# Designing a nanobody against pseudoazurin

The target is pseudoazurin, a small copper-containing electron carrier, here from a bacterium of the Pseudomonadota.

Target sequence: MTLLPPSRLAALLLCGGATTLAHAETWEVRMLNRGPHGPMAYEPEFVRAAPGDTIRFVVASSGHDAVSIDGMAPAGATPFRGKVNQEIAVTLTEPGLYGVKCLPHYAMGMVMLIQVGDAPLSALAVPDAVPPQAQQRFQAIVARAQAGAK

Starting nanobody (VHH): ELQLVESGGGLVQAGGSLTVSCAASGRTFGLLFMGWSRQAPGKERELVAGIAWMGYIYYADSVKGRFTISRDNAKNTLYLQMNSLKPEDTAMYYCAAEQLLGDDEDDFDEYFYWGQGTQVTVSG

A model of the two together, with the target as the first chain:
Amino acid sequence: MTLLPPSRLAALLLCGGATTLAHAETWEVRMLNRGPHGPMAYEPEFVRAAPGDTIRFVVASSGHDAVSIDGMAPAGATPFRGKVNQEIAVTLTEPGLYGVKCLPHYAMGMVMLIQVGDAPLSALAVPDAVPPQAQQRFQAIVARAQAGAK
Amino acid sequence: ELQLVESGGGLVQAGGSLTVSCAASGRTFGLLFMGWSRQAPGKERELVAGIAWMGYIYYADSVKGRFTISRDNAKNTLYLQMNSLKPEDTAMYYCAAEQLLGDDEDDFDEYFYWGQGTQVTVSG
Repeated sequence: MTLLPPSRLAALLLCGGATTLAHAETWEVRMLNRGPHGPMAYEPEFVRAAPGDTIRFVVASSGHDAVSIDGMAPAGATPFRGKVNQEIAVTLTEPGLYGVKCLPHYAMGMVMLIQVGDAPLSALAVPDAVPPQAQQRFQAIVARAQAGAK
Repeated sequence: ELQLVESGGGLVQAGGSLTVSCAASGRTFGLLFMGWSRQAPGKERELVAGIAWMGYIYYADSVKGRFTISRDNAKNTLYLQMNSLKPEDTAMYYCAAEQLLGDDEDDFDEYFYWGQGTQVTVSG
């Protein structure tokens, strides 16, 4: 009678014994004319998500959208583009760092950052094509996120 | 393509006033944003003022109450009236625009334009 190794059997028992399965979570992000750190902002500006979580962009102030930034997504990620005043929900399966912009206010720096999984924030690469105010906003978002983690 | 040409920069004494202009020419439709950024030597470029989607007006805290942005749509010209100028306002002032061309969620071209800049120097 060949049994599985004790470690594999114990792992199977732990999985089978848990009544609280890992659930995909939904994170709400509000699109605002003014956030805590300036005008034209997402709130929260930074989300730590697990692979398979959903980000729901909510119209809290009119005149905004949520659009993926070219060059700021992991390989295999599906681009998304909401219309102005459209509430969208996007499920993010690929681990990595995702940049999101508001098209009408991109030049003003209306961006936010999503971390899916364990990708380090120090690895964030912002393409040169990103407007300077948005580049500065990403730098500030990372600095606040890193300061909060201490 | 859209072209942006700034003018009106110069040397002014502290407490003085100056107006800079940005003339837009060429393909001038589909503008989501027009504004002014400035860059002093050794500093990062700073968005100073802007007119965004639906006529929303932005000012940096450092210039609120002193600077006024306006746009003449018939002339496609953006203005920045600068009053109560300080030495720390000394910078190259750049006109910027964001243009979106296309018709829906799947097909658009997004363009960012910068002028060559106009120098504002505040002495005193």

The site is made mostly of loops and helices. On the target, Pro39, Met40, Leu103, Pro104, Ala107 and Met108 offer nonpolar surface, while Arg81, Lys83 and Lys101 carry positive charge. Numbering is sequential along each chain and follows no antibody scheme.

All structures and binding outcomes here come from a computer model's assessment of the interface, not from measurement. Each trial makes replacements in the incumbent, the best binder so far.

## Trial 1

Problem: Evaluate the effect of Met54Tyr, Tyr56Phe and Phe108Asp together on predicted affinity.

Solution: Predicted affinity decreases sharply. In the starting binder's CDR2, Met54 has no stable partner and Tyr56 rests against target Asn33 and Met40. In CDR3, Phe108 lies against target Arg81 and Leu103. The variant cannot be placed reliably, and no single replacement can be blamed. The starting design remains the incumbent.

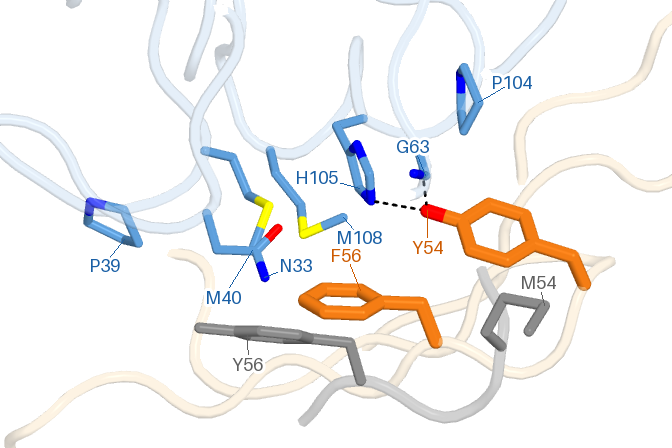
Tyr56Phe and Met54Tyr, with old side chains gray, new ones orange, and target residues including Asn33, Met40 and Pro104 blue. The close-ups each come from a single predicted structure, whose polar contacts are dashed; a bond that most other predictions lack is treated as absent in the text.

## Trial 2

Problem: Does Trp53Ile sacrifice predicted binding strength?

Solution: Yes, predicted strength is sacrificed, and the incumbent stays. Binder Trp53, in CDR2, lies against target Pro104. Aromatic faces suit proline rings, and the smaller isoleucine may cover this one less well in the present loop, although the variant's position is uncertain.

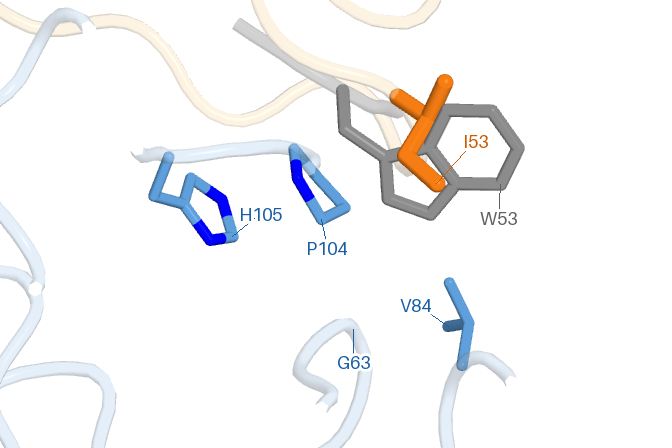
Trp53Ile with target Gly63, Val84, Pro104 and His105.

## Trial 3

Problem: True or false: with Leu32Asp, Tyr56Arg and Phe112Trp, the binder is no longer expected to bind as well as the incumbent.

Solution: True, it is expected to bind far less well, and the variant is dropped. Binder Leu32 in CDR1 covers target Leu103 and Pro104, binder Tyr56 meets target Asn33 and Met40, and binder Phe112 in CDR3 meets target Tyr106, Ala107 and Pro131. New charges against uncharged surface could hurt, as could the larger ring, but no dependable structure emerges and the effects cannot be separated.

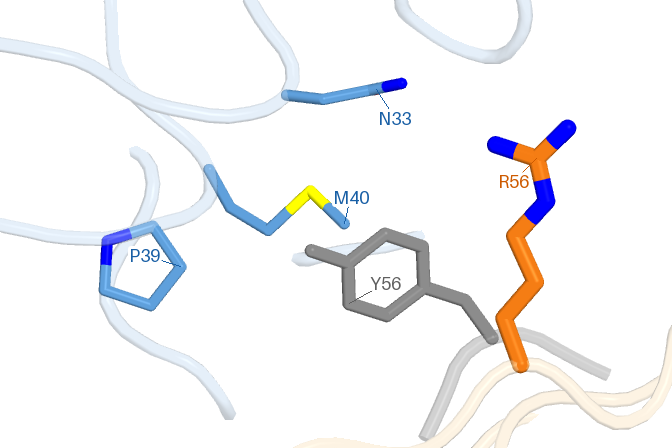
Tyr56Arg laid onto the earlier design's pose, with target Asn33, Pro39 and Met40.

## Trial 4

Problem: Up, down or flat: predicted binding after Glu98Ile?

Solution: Predicted binding goes down, so the binder keeps Glu98. This CDR3 residue grazes target Leu103, Pro104, Tyr106 and Ala107. Such neighbours might seem to suit isoleucine, so the contacts do not explain the loss, and the variant has no reliable placement.

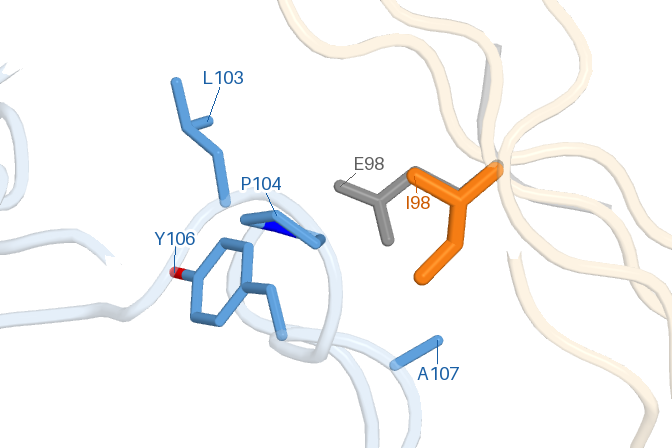
Glu98Ile laid onto the earlier pose, with target Leu103, Pro104, Tyr106 and Ala107.

## Trial 5

Problem: True or false: Glu98Lys would boost predicted affinity.

Solution: False; predicted affinity falls steeply, and the incumbent stands. Lysine reverses the charge beside the same target residues, and the model finds no convincing complex. With isoleucine harmful and lysine more so, the binder's negative charge here plausibly complements the site's basic residues or supports the shape of CDR3.

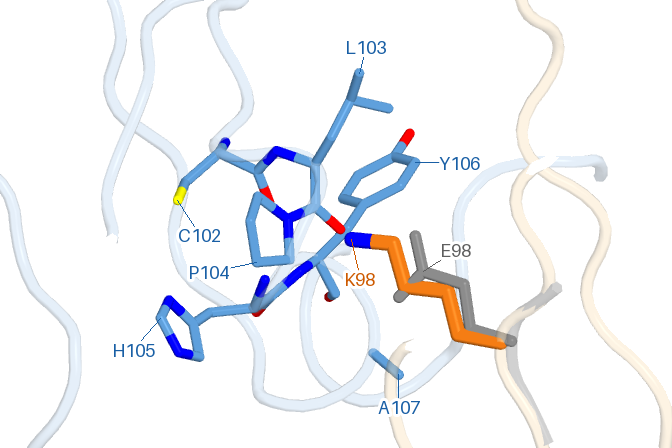
Glu98Lys laid onto the earlier pose, with target Cys102 through Ala107.

## Trial 6

Problem: Evaluate the effect of Ala52Gln on computed affinity.

Solution: Computed affinity decreases greatly, and the replacement is discarded. Binder Ala52, in CDR2, brushes target Pro104, His105 and Met108. The variant's contacts are uncertain, but a long, polar glutamine may fit poorly in a space suited to something compact and nonpolar.

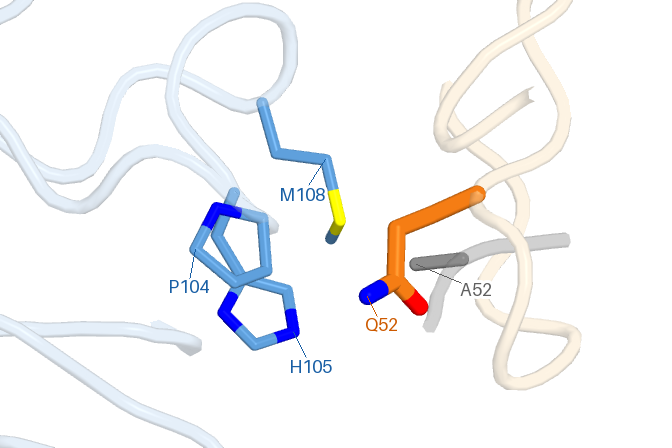
Ala52Gln with target Pro104, His105 and Met108.

## Trial 7

Problem: Does Asp104Asn sacrifice modelled binding strength?

Solution: Yes, modelled strength drops, and the binder keeps Asp104. This CDR3 residue has no lasting target contact and the variant has no trustworthy pose, so contacts offer no explanation. Losing the charge might affect loop shape or longer-range attraction.

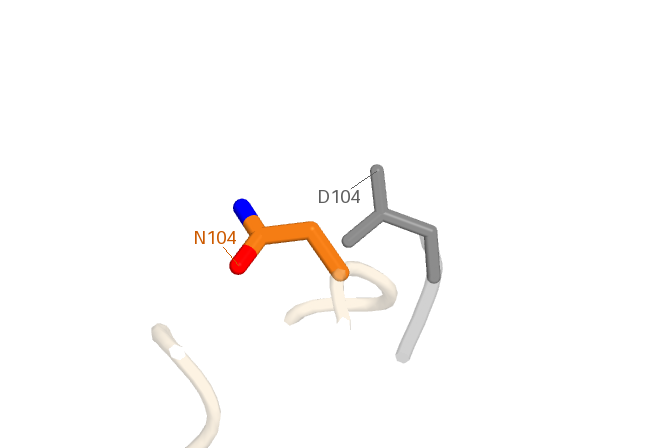
Asp104Asn, with no target residue close enough to be drawn.

## Trial 8

Problem: True or false: with Phe108Asp, the binder is no longer predicted to bind as well as the incumbent.

Solution: False; it is predicted to bind better and becomes the incumbent. Binder Phe108 lies against target Arg81 and Leu103, whereas aspartate only skims that arginine. Binder Leu47, in the framework, also loses its packing against target Gln133. A gain despite less packing suggests that negative charge suits this basic area. It also shows that a losing combination, as in Trial 1, can hide a useful replacement.

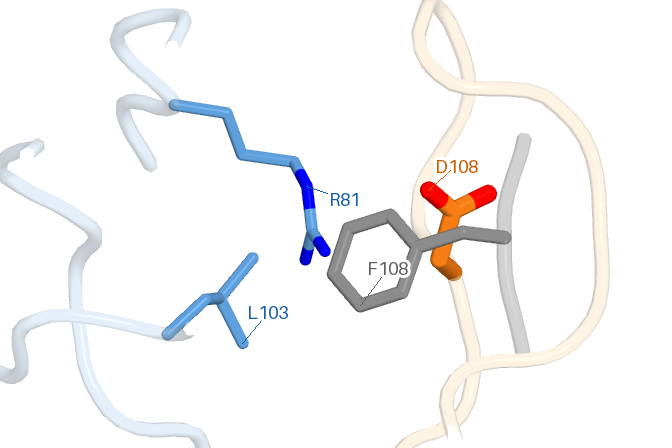
Phe108Asp with target Arg81 and Leu103.

## Trial 9

Problem: Up, down or flat: computed binding after Met54Tyr?

Solution: Computed binding goes far down, leaving the incumbent unchanged. Binder Met54 has no consistent target contact to lose, and the tyrosine variant cannot be positioned with confidence. A rigid ring may be hard to accommodate in CDR2 as it currently stands.

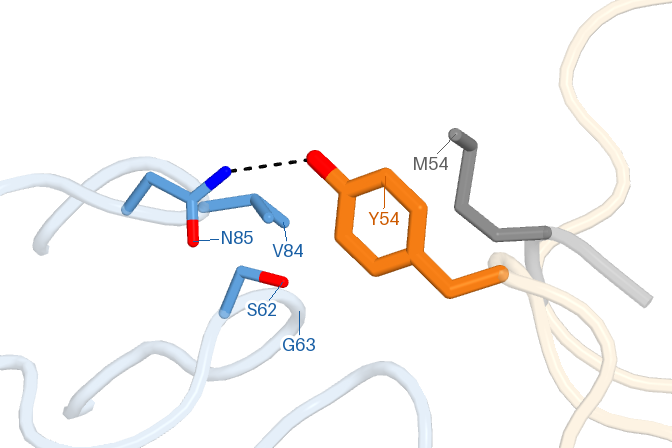
Met54Tyr with target Ser62, Gly63, Val84 and Asn85.

## Trial 10

Problem: True or false: Trp53Ile, Gly102Ser and Glu110Asp together would boost predicted affinity.

Solution: True, predicted affinity rises greatly, and all three are carried forward. In the binder's CDR3, Glu110 forms a salt bridge with target Lys101 and meets target Leu103 and Tyr106. The shorter Asp110 gives up the tyrosine, keeps the other partners, and adds packing and a salt bridge with target Arg81.

Binder Ile53 meets target Val84 and Pro104, as the tryptophan does in the outgoing incumbent, and binder position 102 has no stable contact before or after. Elsewhere, binder Phe33 and Ala52 settle against target Pro104, and binder Leu47 regains target Gln133. Binder Tyr58 leaves target Pro39, and binder Lys64 is no longer near the like charge of target Arg34.

The new salt bridge is a plausible contributor, but it is not tested alone. Trp53Ile, harmful in Trial 2, is at least tolerated here.

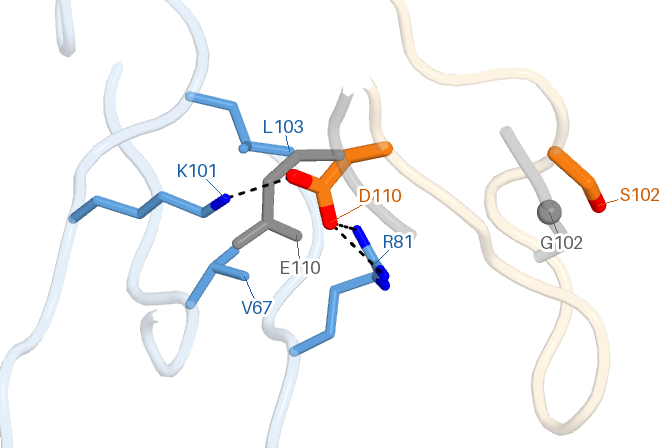
Glu110Asp and Gly102Ser, with the old binder laid onto the new pose beside target Val67, Arg81, Lys101 and Leu103.

## Trial 11

Problem: Evaluate the effect of Glu105Asp on modelled affinity.

Solution: Modelled affinity increases, and Asp105 joins the incumbent. Binder Glu105, in CDR3, forms a salt bridge with target Lys83 in the starting design, but by now has no steady partner, and neither does aspartate. Packing is lost between binder Leu47 and target Gln133, and between binder Asp103 and target Lys83. These contacts do not account for the gain.

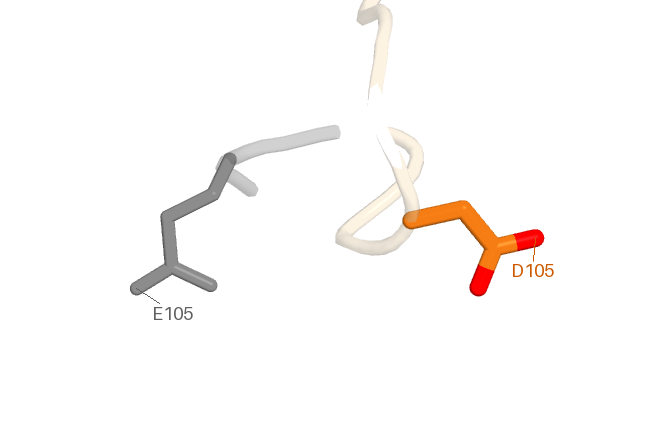
Glu105Asp, with the old binder laid onto the new pose and no target residue near enough to draw.

## Trial 12

Problem: Do Leu32Ile, Leu100Trp and Asp109Met together sacrifice predicted binding strength?

Solution: Yes, much predicted strength is lost, and none is kept. Binder Leu32 covers target Leu103 and Pro104. In CDR3, Leu100 meets target Arg81 and Leu103, while Asp109 just reaches that arginine. Altered branching, added bulk or lost negative charge could each be responsible, and the variant yields no reliable complex to examine.

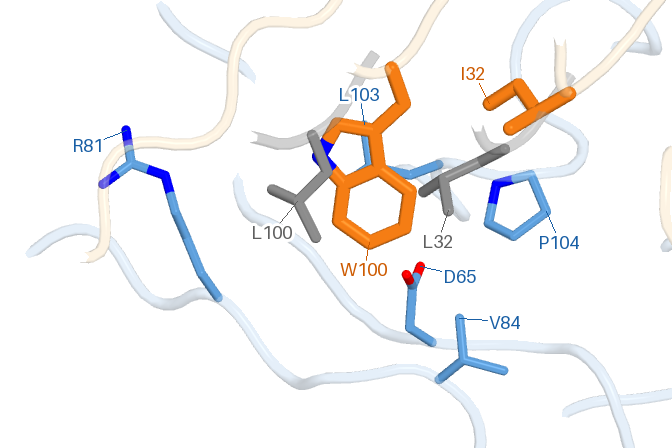
Leu100Trp and Leu32Ile with target residues including Arg81, Leu103 and Pro104.

## Trial 13

Problem: True or false: with Ala52Pro, Met54Tyr and Tyr56Phe, the binder is no longer expected to bind as well as the incumbent.

Solution: False; it is expected to bind better, and all three CDR2 replacements are kept. Binder Pro52 trades alanine's contact with target Pro104 for target His105 and Met108. Where binder Met54 only grazes target Ser62, Gly63 and Asn85, tyrosine lies against target Gly63, Val84 and Pro104 and makes a backbone hydrogen bond with target His105. Binder position 56, losing its hydroxyl, keeps target Met40 and exchanges target Met108 for Pro39.

Binder Leu47 regains target Gln133, while binder Ile53 loses target Val84 and Pro104, and binder Leu100 loses target Arg81. Tyr54 thus takes over its neighbour's partners. Since Met54Tyr alone fares badly in Trial 9, the ring probably depends on its surroundings, perhaps the smaller residue at binder position 53 or the proline at 52.

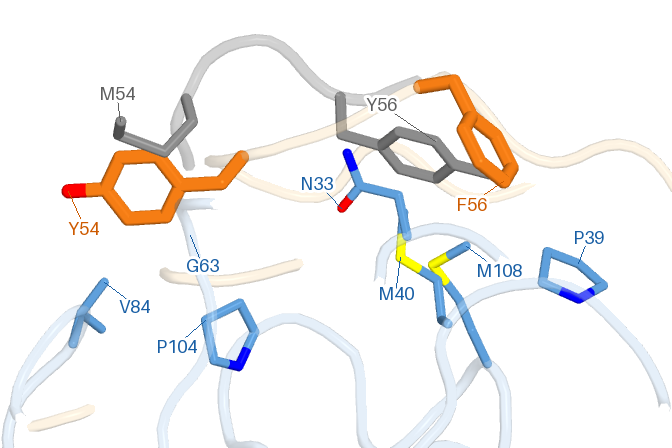
Tyr56Phe and Met54Tyr with target residues including Pro39, Met40, Gly63, Val84 and Pro104.

## Trial 14

Problem: Up, down or flat: predicted binding after Phe33Glu?

Solution: Predicted binding goes sharply down, and the incumbent holds. Binder Phe33, in CDR1, covers target Ala107 and Met108. The variant's placement is uncertain, but glutamate would probably shed water against these nonpolar residues without finding a compensating charge.

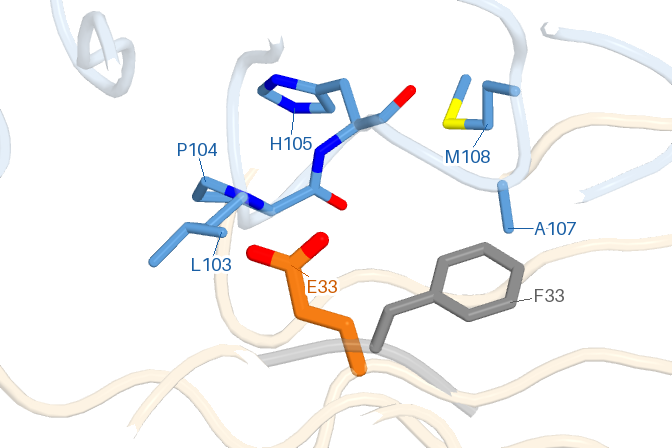
Phe33Glu laid onto the earlier pose, with target residues including Pro104, Ala107 and Met108.

## Trial 15

Problem: True or false: Phe33Trp would boost computed affinity.

Solution: False; computed affinity drops greatly, and the binder keeps Phe33. Tryptophan is aromatic too, yet gives no convincing complex. Together with Trial 14, this suggests that the surface at target Ala107 and Met108 selects for size as well as nonpolar character.

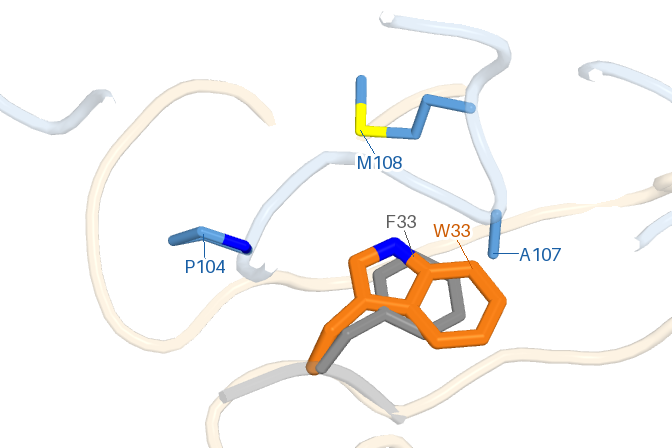
Phe33Trp laid onto the earlier pose, with target Pro104, Ala107 and Met108.

## What the target wants

The best design comes from Trial 13 and is predicted to bind far better than the start, with a confidently modelled interface. It carries Ala52Pro, Trp53Ile, Met54Tyr, Tyr56Phe, Gly102Ser, Glu105Asp, Phe108Asp and Glu110Asp.

Final sequence: ELQLVESGGGLVQAGGSLTVSCAASGRTFGLLFMGWSRQAPGKERELVAGIPIYGFIYYADSVKGRFTISRDNAKNTLYLQMNSLKPEDTAMYYCAAEQLLSDDDDDDDDYFYWGQGTQVTVSG

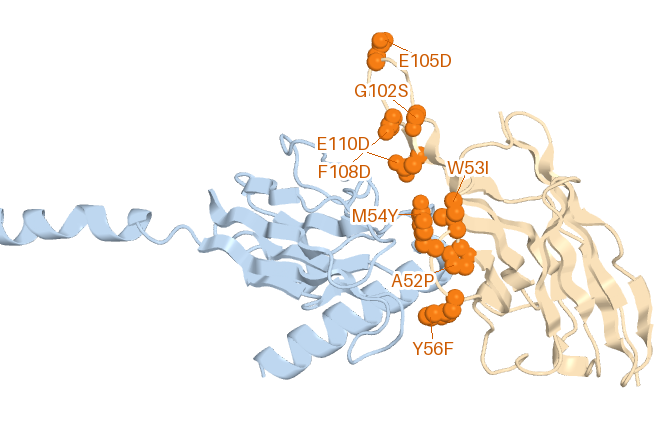
The whole final complex, with the target pale blue, the binder pale orange, and side chains that differ from the start as orange spheres.

The predictions favor closely fitted nonpolar side chains over target Leu103, Pro104, Ala107 and Met108, supplied by binder Leu32, Phe33, Leu47, Tyr58, Leu100 and Phe112. Binder framework residues Arg45 and Trp114 extend the interface to target Pro132. In CDR2, the favored combination is a compact Pro52 with aromatic Tyr54 and Phe56, alongside Ile53.

Opposite target Arg81, Lys83 and Lys101, the predictions favor short acidic side chains. In the final complex, binder Asp108 forms a salt bridge with target Lys83, and binder Asp110 with target Arg81 and Lys101. Binder Glu98, Asp104 and Asp105 are also preferred, for less evident reasons.

The predictions argue against glutamate or a larger ring at binder position 33, a long polar side chain at 52, loss of negative charge at 98 or 104, and tyrosine at 54 without the accompanying changes.